The target is a 4Fe-4S ferredoxin iron-sulfur binding domain protein.

Target sequence: MAKLLTAPMMGKCIACYSCMLACAREVMKSFSPSVAAIQIRTRGGYQSKLTADICRGCRVPPCAEACSYSALVPRKGGGVRLIEKKCNGCGDCIKACPVEYIRMHPETNKPIMCIHCGICAKFCPHDVIRLEEVED

Starting minibinder sequence: GREKRAKRLARRLLKRRVRQVRRAFEKEFDYLKKHDDHHDYYYEVKEVKGEGELKYFKKHDEYVLPIQFHTILKDSNGKEYYIKNPLTEVIHQ

Predicted complex (target, then binder):
């Protein structure tokens, strides 16, 4: 059984950004929410339509298919992991992502990839984000 | 009336959201202190503010509170980190 992130309760999100800080710190060793793989965004309007830009765990990841350097390896159950030393920073994975969550890290020039570790869910005060088991 | 009650509810909501945001970071940092081998390097919440004024949204005949959170976090080296995040809430009466 693999584990993937979901954001089933975005209506309870209060935009505190604790999830992004936790992700940036754990995954990227940074205190800047801007380098978190998960991004909480508002779509504006009279009531914030908050969304979580997260890896959706594609079973056949377009980002991996777009990578000519085999730096993105499909995970069992969905999504990818990044082999940093194979990545040259070309950014082709960004255009390939159907949900457009992938961004390049400004210092390493490598994609900021979700590893589905669940640290963001651990620190969400309202259970908006969850790490759920899925069938392989 | 309706607007006056909405203003009172909005002030209470703003205070509650600010406390919730502060508490979320405090819990995260407390957890890190207890479970991290690097306890000489830690984080704390310096400040959480919320700004917002009640607005009437004619299309849906509702009062809303657009909030701008301003959070200042500090590490043990004295470096400050600034987080800005917006949230708009409907005031339910």
């Amino acid at each position: 059984m693999a584990k993937l992130l979901t954001a089933p309760m975005m209506g309870k999100c209060i935009a505190c950004y604790s999830c992004m800080l936790a992700c940036a710190r754990e995954v990227m060793k940074s205190f800047s929410p801007s380098v978190a793989a998960i991004q909480i965004r508002t779509r504006g309007g009279y009531q914030s339509k908050l969304t979580a830009d997260i890896c959706r765990g594609c079973r056949v990841p377009p980002c991996a298919e777009a990578c000519s350097y085999s730096a993105l390896v499909p995970r069992k159950g969905g999504g990818v992991r990044l082999i940093e030393k194979k990545c040259n920073g070309c950014g082709d994975c960004i255009k390939a992502c159907p949900v457009e969550y992938i961004r390049m890290h400004p210092e390493t020039n490598k994609p900021i990839m979700c590893i589905h570790c669940g640290i963001c869910a651990k620190f969400c005060p309202h259970d908006v984000i969850r790490l759920e088991e899925v069938e392989d | 009336g309706r607007e006056k009650r909405a203003k009172r509810l909005a002030r209470r909501l703003l205070k509650r959201r600010v406390r919730q945001v502060r508490r979320a970071f405090e819990k995260e940092f407390d957890y890190l202190k207890k479970h991290d081998d690097h306890h000489d390097y830690y984080y704390e919440v310096k400040e959480v503010k919320g700004e917002g004024e009640l607005k009437y949204f004619k299309k849906h005949d509702e009062y809303v509170l657009p909030i701008q959170f301003h959070t200042i976090l500090k590490d043990s080296n004295g470096k400050e980190y600034y987080i800005k995040n917006p949230l708009t809430e409907v005031i339910h009466q």

All structures and outcomes here come from computed predictions, not from measurement.

Step 1. Computed for L32A/V90N: weaker binding to the target. Binder L32, in helix 1, rests against target R25, and binder V90, in strand 4, against target Q47. The short alanine and the polar asparagine only graze those partners, and binder A24 loses touch with target P125. Thinner packing is a plausible cause, though the cost cannot be divided between the mutations. The starting design remains the baseline.

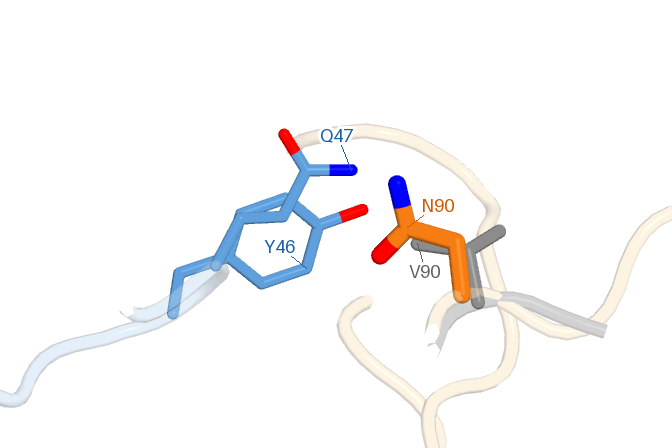
V90N beside target Y46 and Q47, with the old side chain in gray, the new one in orange and target residues in blue. Only one of the repeated predictions is pictured each time, with dashes for its possible hydrogen bonds; the description keeps to bonds found in a majority of the models.

Step 2. Within the binder, the Y31Q/T88H change decreases its predicted affinity for the target. Binder Y31, in helix 1, covers target K122 and F123, whereas glutamine reaches only F123. In strand 4, H88 keeps the threonine's backbone hydrogen bonds with target S48 and adds a bond to the backbone of target G45. The lost aromatic cover may outweigh that addition, or histidine may carry a cost of its own. Neither mutation is kept.

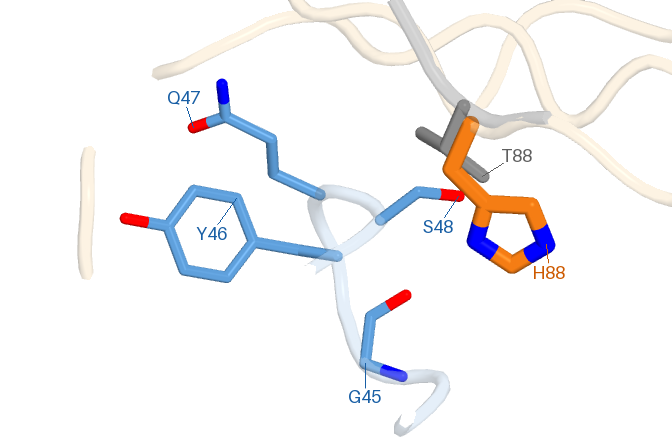
T88H with target G45, Y46, Q47 and S48.

Step 3. Following L32F/Y41S, the modelled complex shows improved binding. Binder F32 retains the leucine's contact with target R25 and extends to target A22. In the binder loop, Y41 has no lasting contact, while S41 touches target F31 and hydrogen-bonds through its backbone to target R25. The broader ring at 32 may cover the target helix better, but the loop change could also contribute. Both mutations enter the baseline.

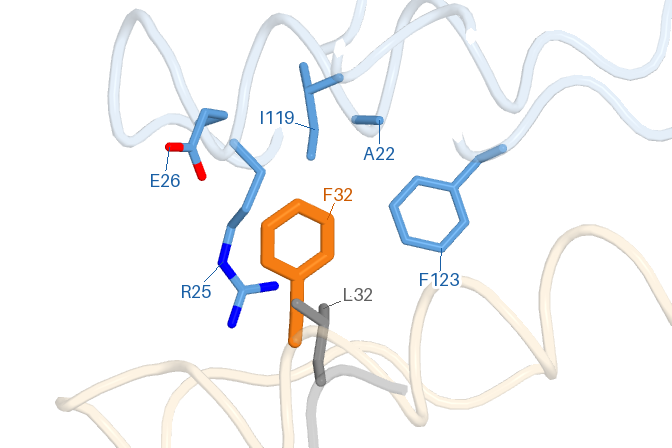
L32F among target A22, R25, E26, I119 and F123.

Step 4. F69D is predicted to strongly disfavor complex formation. Binder F69, in strand 3, only brushes target I14 and A15, and aspartate holds no steady contact. The binder nevertheless shifts on the target, and its F25 and I83 both lose target Y17. The phenylalanine may support the binder's own structure beneath the interface, a role poorly suited to a small charged group. The baseline keeps F69.

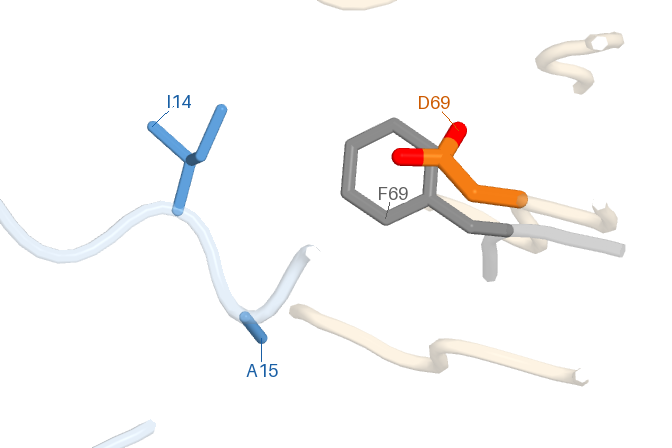
F69D near target I14 and A15.

Step 5. The F57L variant is expected to leave this binder about as able to bind the target. Either side chain at this strand 2 position lies against target Y46. Around that tyrosine, binder K55 and P66 gain contact, while binder H60 loses its packing and E62 its hydrogen bond. An aromatic ring seems unnecessary at 57. The baseline is unchanged.

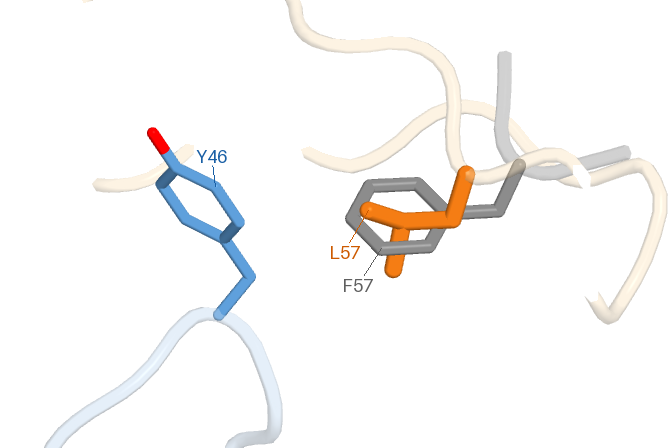
F57L against target Y46.

Step 6. Computed for R2K/Y43A: essentially unaltered binding. Binder position 2 makes no sustained contact as arginine or lysine. Binder Y43, in strand 1, touches target L21 and F31 and hydrogen-bonds to the latter's backbone; alanine keeps only the F31 packing. Binder F29 and I83 pick up target F31 and L21 respectively, which may compensate. The pair is not carried forward.

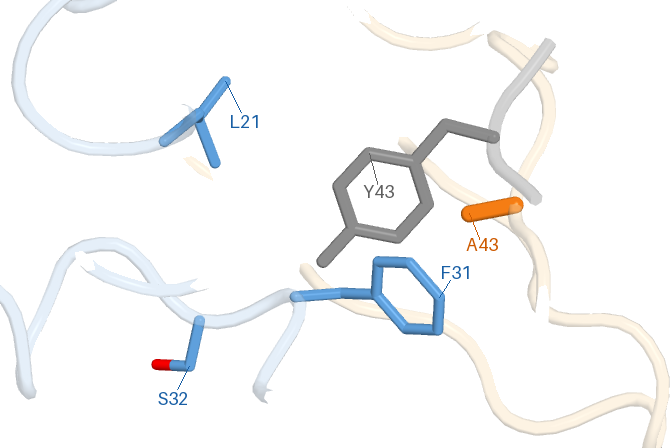
Y43A with target L21, F31 and S32.

Step 7. Within the binder, the D36L change does not appreciably alter its predicted affinity. Loop residue D36 forms a salt bridge with target R25, which leucine hardly reaches. Meanwhile, binder K27, Y31 and F32 gain contacts with target F123, I119 and E26 respectively. Either these offset the loss or the salt bridge is worth little, as is common near solvent. D36 stays.

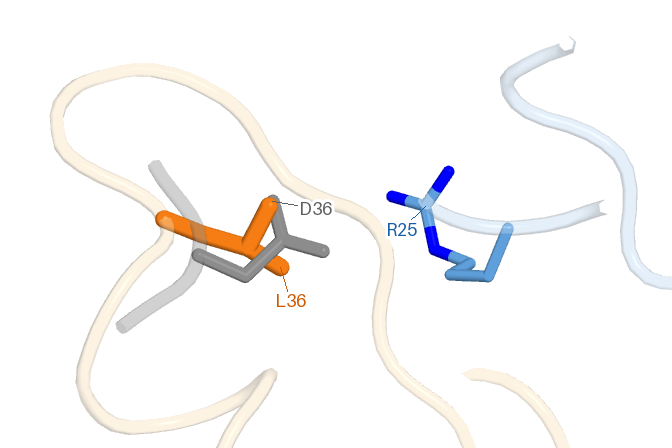
D36L beside target R25.

Step 8. Following E28L, the complex shows improved binding in the prediction. Binder E28, in helix 1, sits among target L21, A22 and F123 and has a hydrogen bond to the A22 backbone. Leucine gives up that bond but keeps the same neighbors. They are all nonpolar, so the gain probably comes from no longer stripping water from a carboxylate to place it there. L28 joins the baseline.

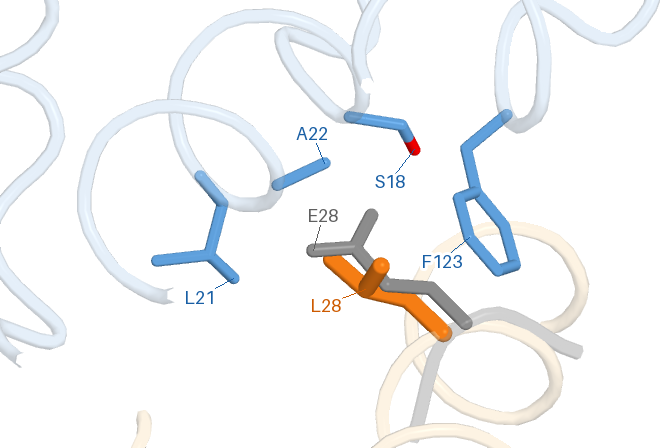
E28L among target S18, L21, A22 and F123.

Step 9. D37M/N85D likely disfavors complex formation, by a large computed margin. In the baseline, binder loop residue D37 has no stable target contact, while N85, in strand 4, hydrogen-bonds to the backbone of target A15 and lies against target Y17. The variant cannot be placed reliably on the target, so its contacts are unknown. Aspartate lacks the amide's hydrogen-bond donor and adds a charge, which could explain the result, but D37M cannot be excluded. Both are dropped.

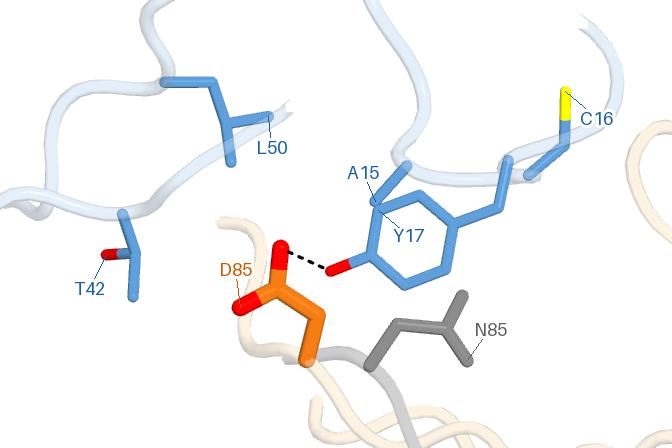
N85D with target A15, C16, Y17, T42 and L50.

Step 10. The N85I/V90Y variant is predicted to leave this binder far less able to bind the target. Binder I85 touches target A15 and Y17 but cannot make the asparagine's hydrogen bond. Binder V90 contacts target Y46 and Q47, whereas the bulkier tyrosine only skims Q47. Helix 1 also loses contacts with target S18 and L21. The result is consistent with a need for the amide at 85, without isolating it. The baseline stands.

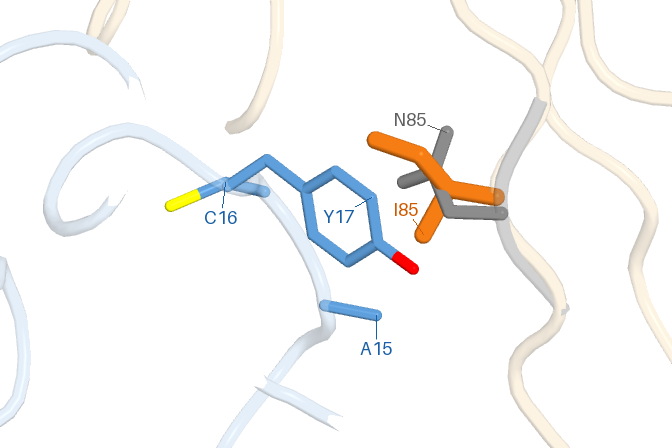
N85I beside target A15, C16 and Y17.

Step 11. Computed for L28Y: much weaker binding to the target. Tyrosine keeps the leucine's contacts with target L21, A22 and F123 and adds a hydrogen bond to the L21 backbone. However, binder F25 loses target Y17 and S18, and binder F29 loses target L21. The ring may be too large for this site, disturbing the fit of its neighbors on the helix. L28 is retained.

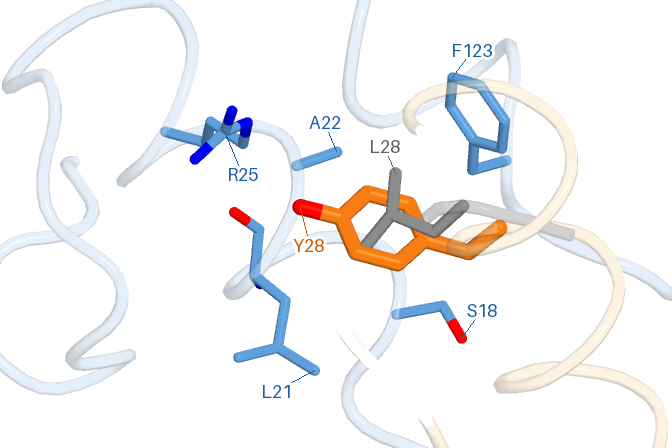
L28Y among target S18, L21, A22, R25 and F123.

Step 12. Within the binder, the F25H change leaves its modelled affinity about the same. F25, in helix 1, lies across target Y17, S18 and L21. Histidine keeps only L21 of these but hydrogen-bonds to the backbone of target C16. The exchange of packing for a polar bond appears roughly even in this background, and the baseline does not change.

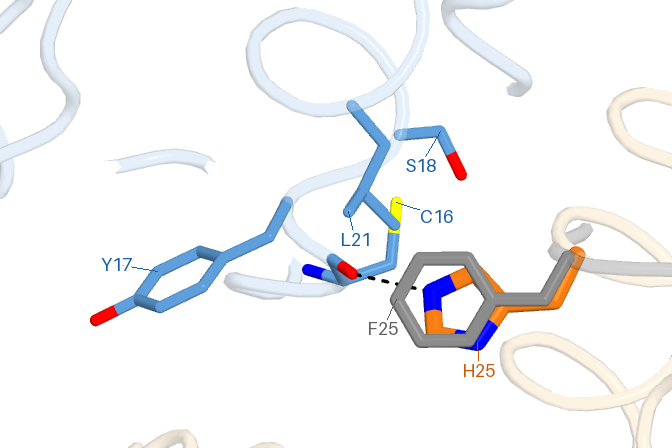
F25H with target C16, Y17, S18 and L21.

Step 13. Following F25H/Y43A, the predicted complex shows improved binding. Binder H25 again bonds to the backbone of target C16, and A43 still touches target F31 while giving up the tyrosine's hydrogen bond. The backbone of binder S41 gains a bond to target R25, and binder I83 reaches target L21. F25H is neutral alone, as is Y43A alongside R2K on an earlier baseline, so the benefit seems to depend on context. Less bulk at both sites may let the binder settle, although the contacts do not establish this. Both mutations pass into the baseline.

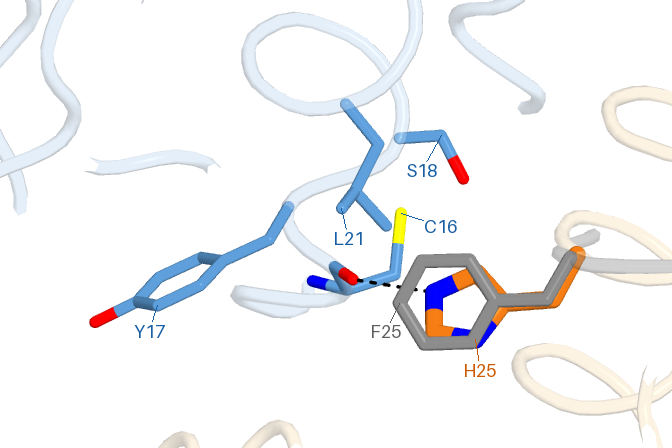
F25H beside target C16, Y17, S18 and L21.

Step 14. L87M is predicted to leave complex formation largely unaffected. At this strand 4 position, leucine and methionine both rest on target I14 and A15. A flexible nonpolar side chain of similar size apparently serves this part of the target loop equally well. The baseline keeps L87.

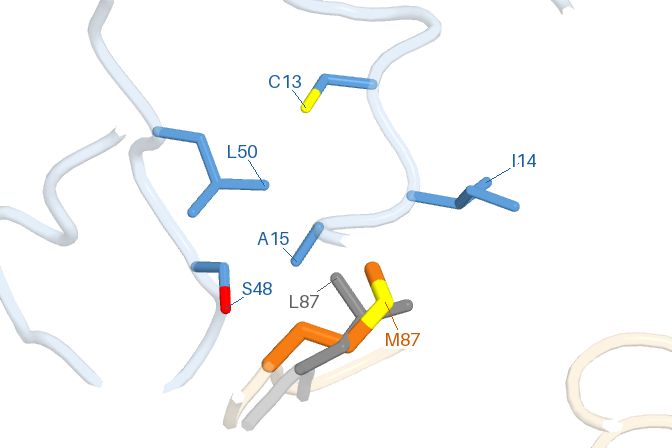
L87M near target C13, I14, A15, S48 and L50.

Step 15. The A43L/L87F variant is expected to leave this binder less able to bind the target. Binder L43 touches target F31, as alanine does, and F87 spreads beyond target I14 and A15 to C13, S48 and L50. Elsewhere, binder S41 loses its bond to target R25, and binder Q20 and Y81 lose target I14 and F31 respectively. Added bulk at either site may displace neighbors, so wider contact by one residue need not help the whole interface. Neither mutation is kept.

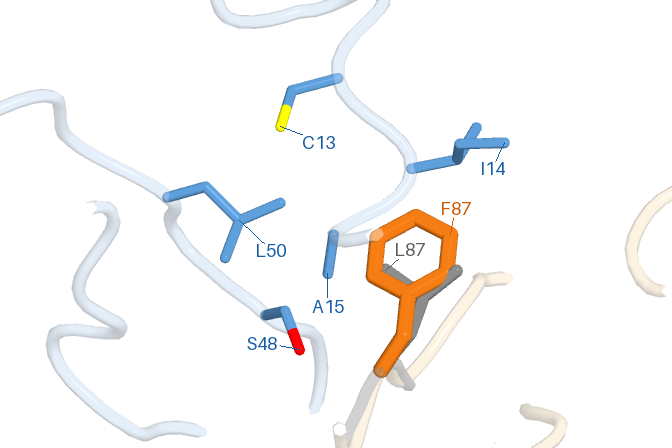
L87F among target C13, I14, A15, S48 and L50.

Step 16. Computed for V64Y: binding about unaltered. Valine and tyrosine at this strand 3 position both contact target Y46. Binder H60 gains a hydrogen bond to that residue and binder E62 packs against it, while binder F32 loses target E26. As with F57L, the area around target Y46 seems to tolerate rearrangement without rewarding it. V64 stays.

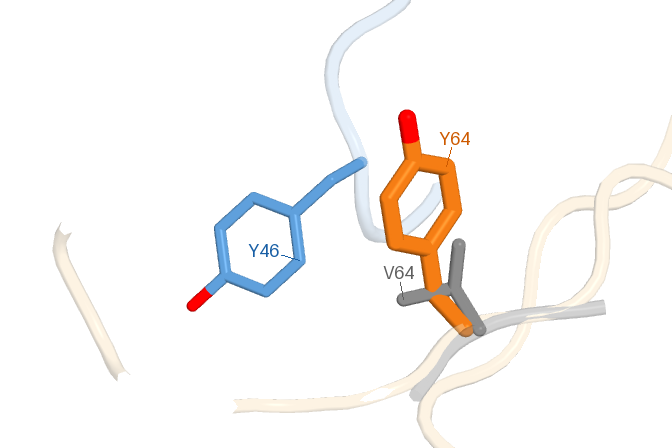
V64Y against target Y46.

Step 17. Within the binder, the L28K change has little effect on predicted affinity. Lysine keeps target A22 and F123, loses target L21 and hydrogen-bonds to target S18. The salt bridge to target R25 passes from binder D36 to D37. Lysine's long hydrocarbon stem probably stands in for leucine while its tip finds a polar partner, so this site does not exclude every charged residue. The baseline retains L28.

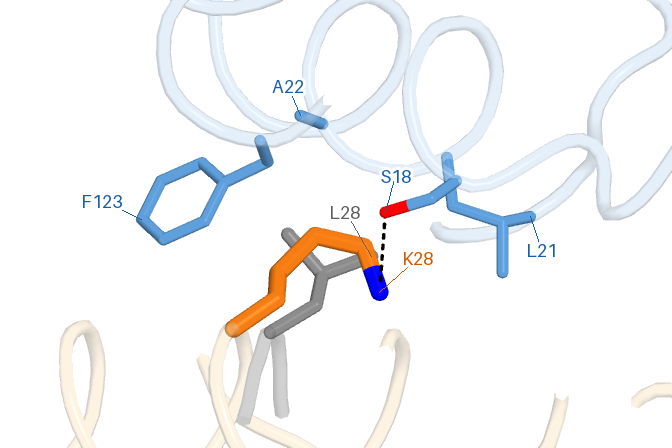
L28K with target S18, L21, A22 and F123.

Step 18. Following S41Y, the modelled complex shows improved binding. Tyrosine preserves the serine's backbone hydrogen bond to target R25 and lays its side chain against target R25, K29, S30 and F31. Binder F32 and D75 also gain target F31, although binder D36 loses its salt bridge. This restores the starting residue, which has no steady contact in the starting design. Intervening changes, perhaps the room left by Y43A, may now let the ring reach the target. Y41 enters the baseline.

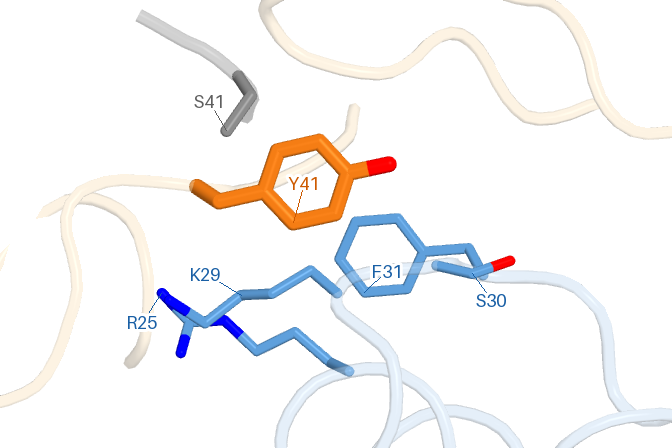
S41Y with target R25, K29, S30 and F31, the old binder laid onto the new pose.

Step 19. Y41F likely leaves complex formation about the same, according to the prediction. Binder F41 covers the same target residues, R25, K29, S30 and F31, and keeps the backbone hydrogen bond to R25. This suggests that the ring matters more than the hydroxyl. The baseline keeps Y41.

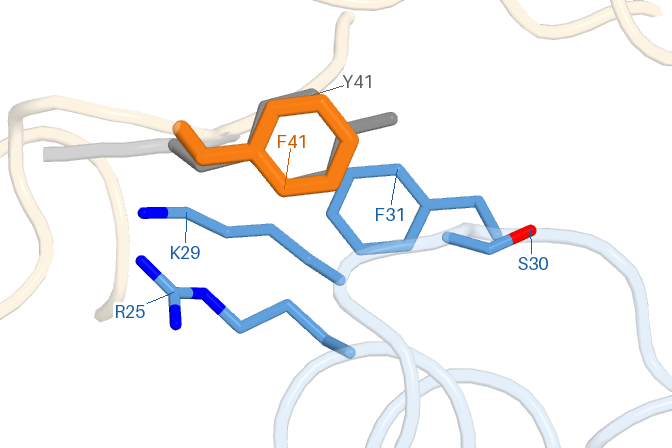
Y41F against target R25, K29, S30 and F31.

The best design overall is the baseline from step 18, which differs from the start by F25H/E28L/L32F/Y43A. Its predicted binding is far better than that of the starting design, and its interface is modelled with confidence.

Final sequence: GREKRAKRLARRLLKRRVRQVRRAHEKLFDYFKKHDDHHDYYAEVKEVKGEGELKYFKKHDEYVLPIQFHTILKDSNGKEYYIKNPLTEVIHQ

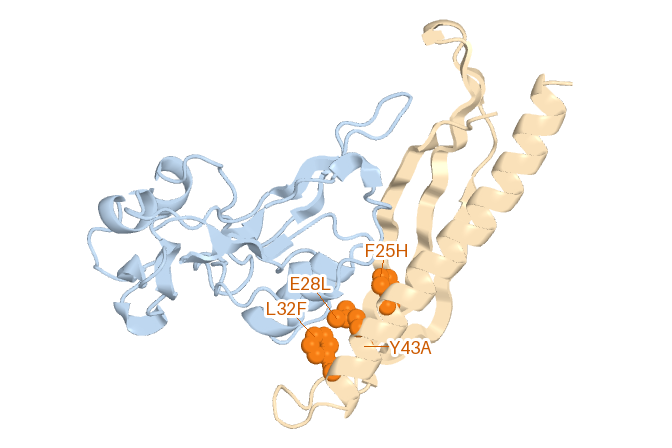
The whole final complex, with the target in pale blue, the binder in pale orange and side chains that differ from the start as orange spheres.

The predictions favor a binder whose helix 1 covers the target surface around L21, A22, R25 and F123. Binder position 28 does best with leucine or the similarly rated lysine, less well with glutamate and poorly with tyrosine. Aromatic residues at binder 31 and 32 accompany the better variants, though neither is tested alone. Histidine at binder 25, bonded to the backbone of target C16, is favored together with alanine at 43. In that setting, binder 41 benefits from a tyrosine or phenylalanine ring across target R25 and K29 to F31.

Along the binder's strands, the favored designs keep N85 bonded to the backbone of target A15, a medium-sized nonpolar residue at 87 against target I14 and A15, the T88 backbone paired with target S48, and V90 against target Q47. Binder 57 and 64, beside target Y46, accept the alternatives tried. The predictions argue against aspartate in place of binder F69, despite that residue's slight contact with the target. On the less direct evidence of paired mutations, they also argue against removing the amide at 85, enlarging 43 and 87 together, or trimming the packing at 31 and 32.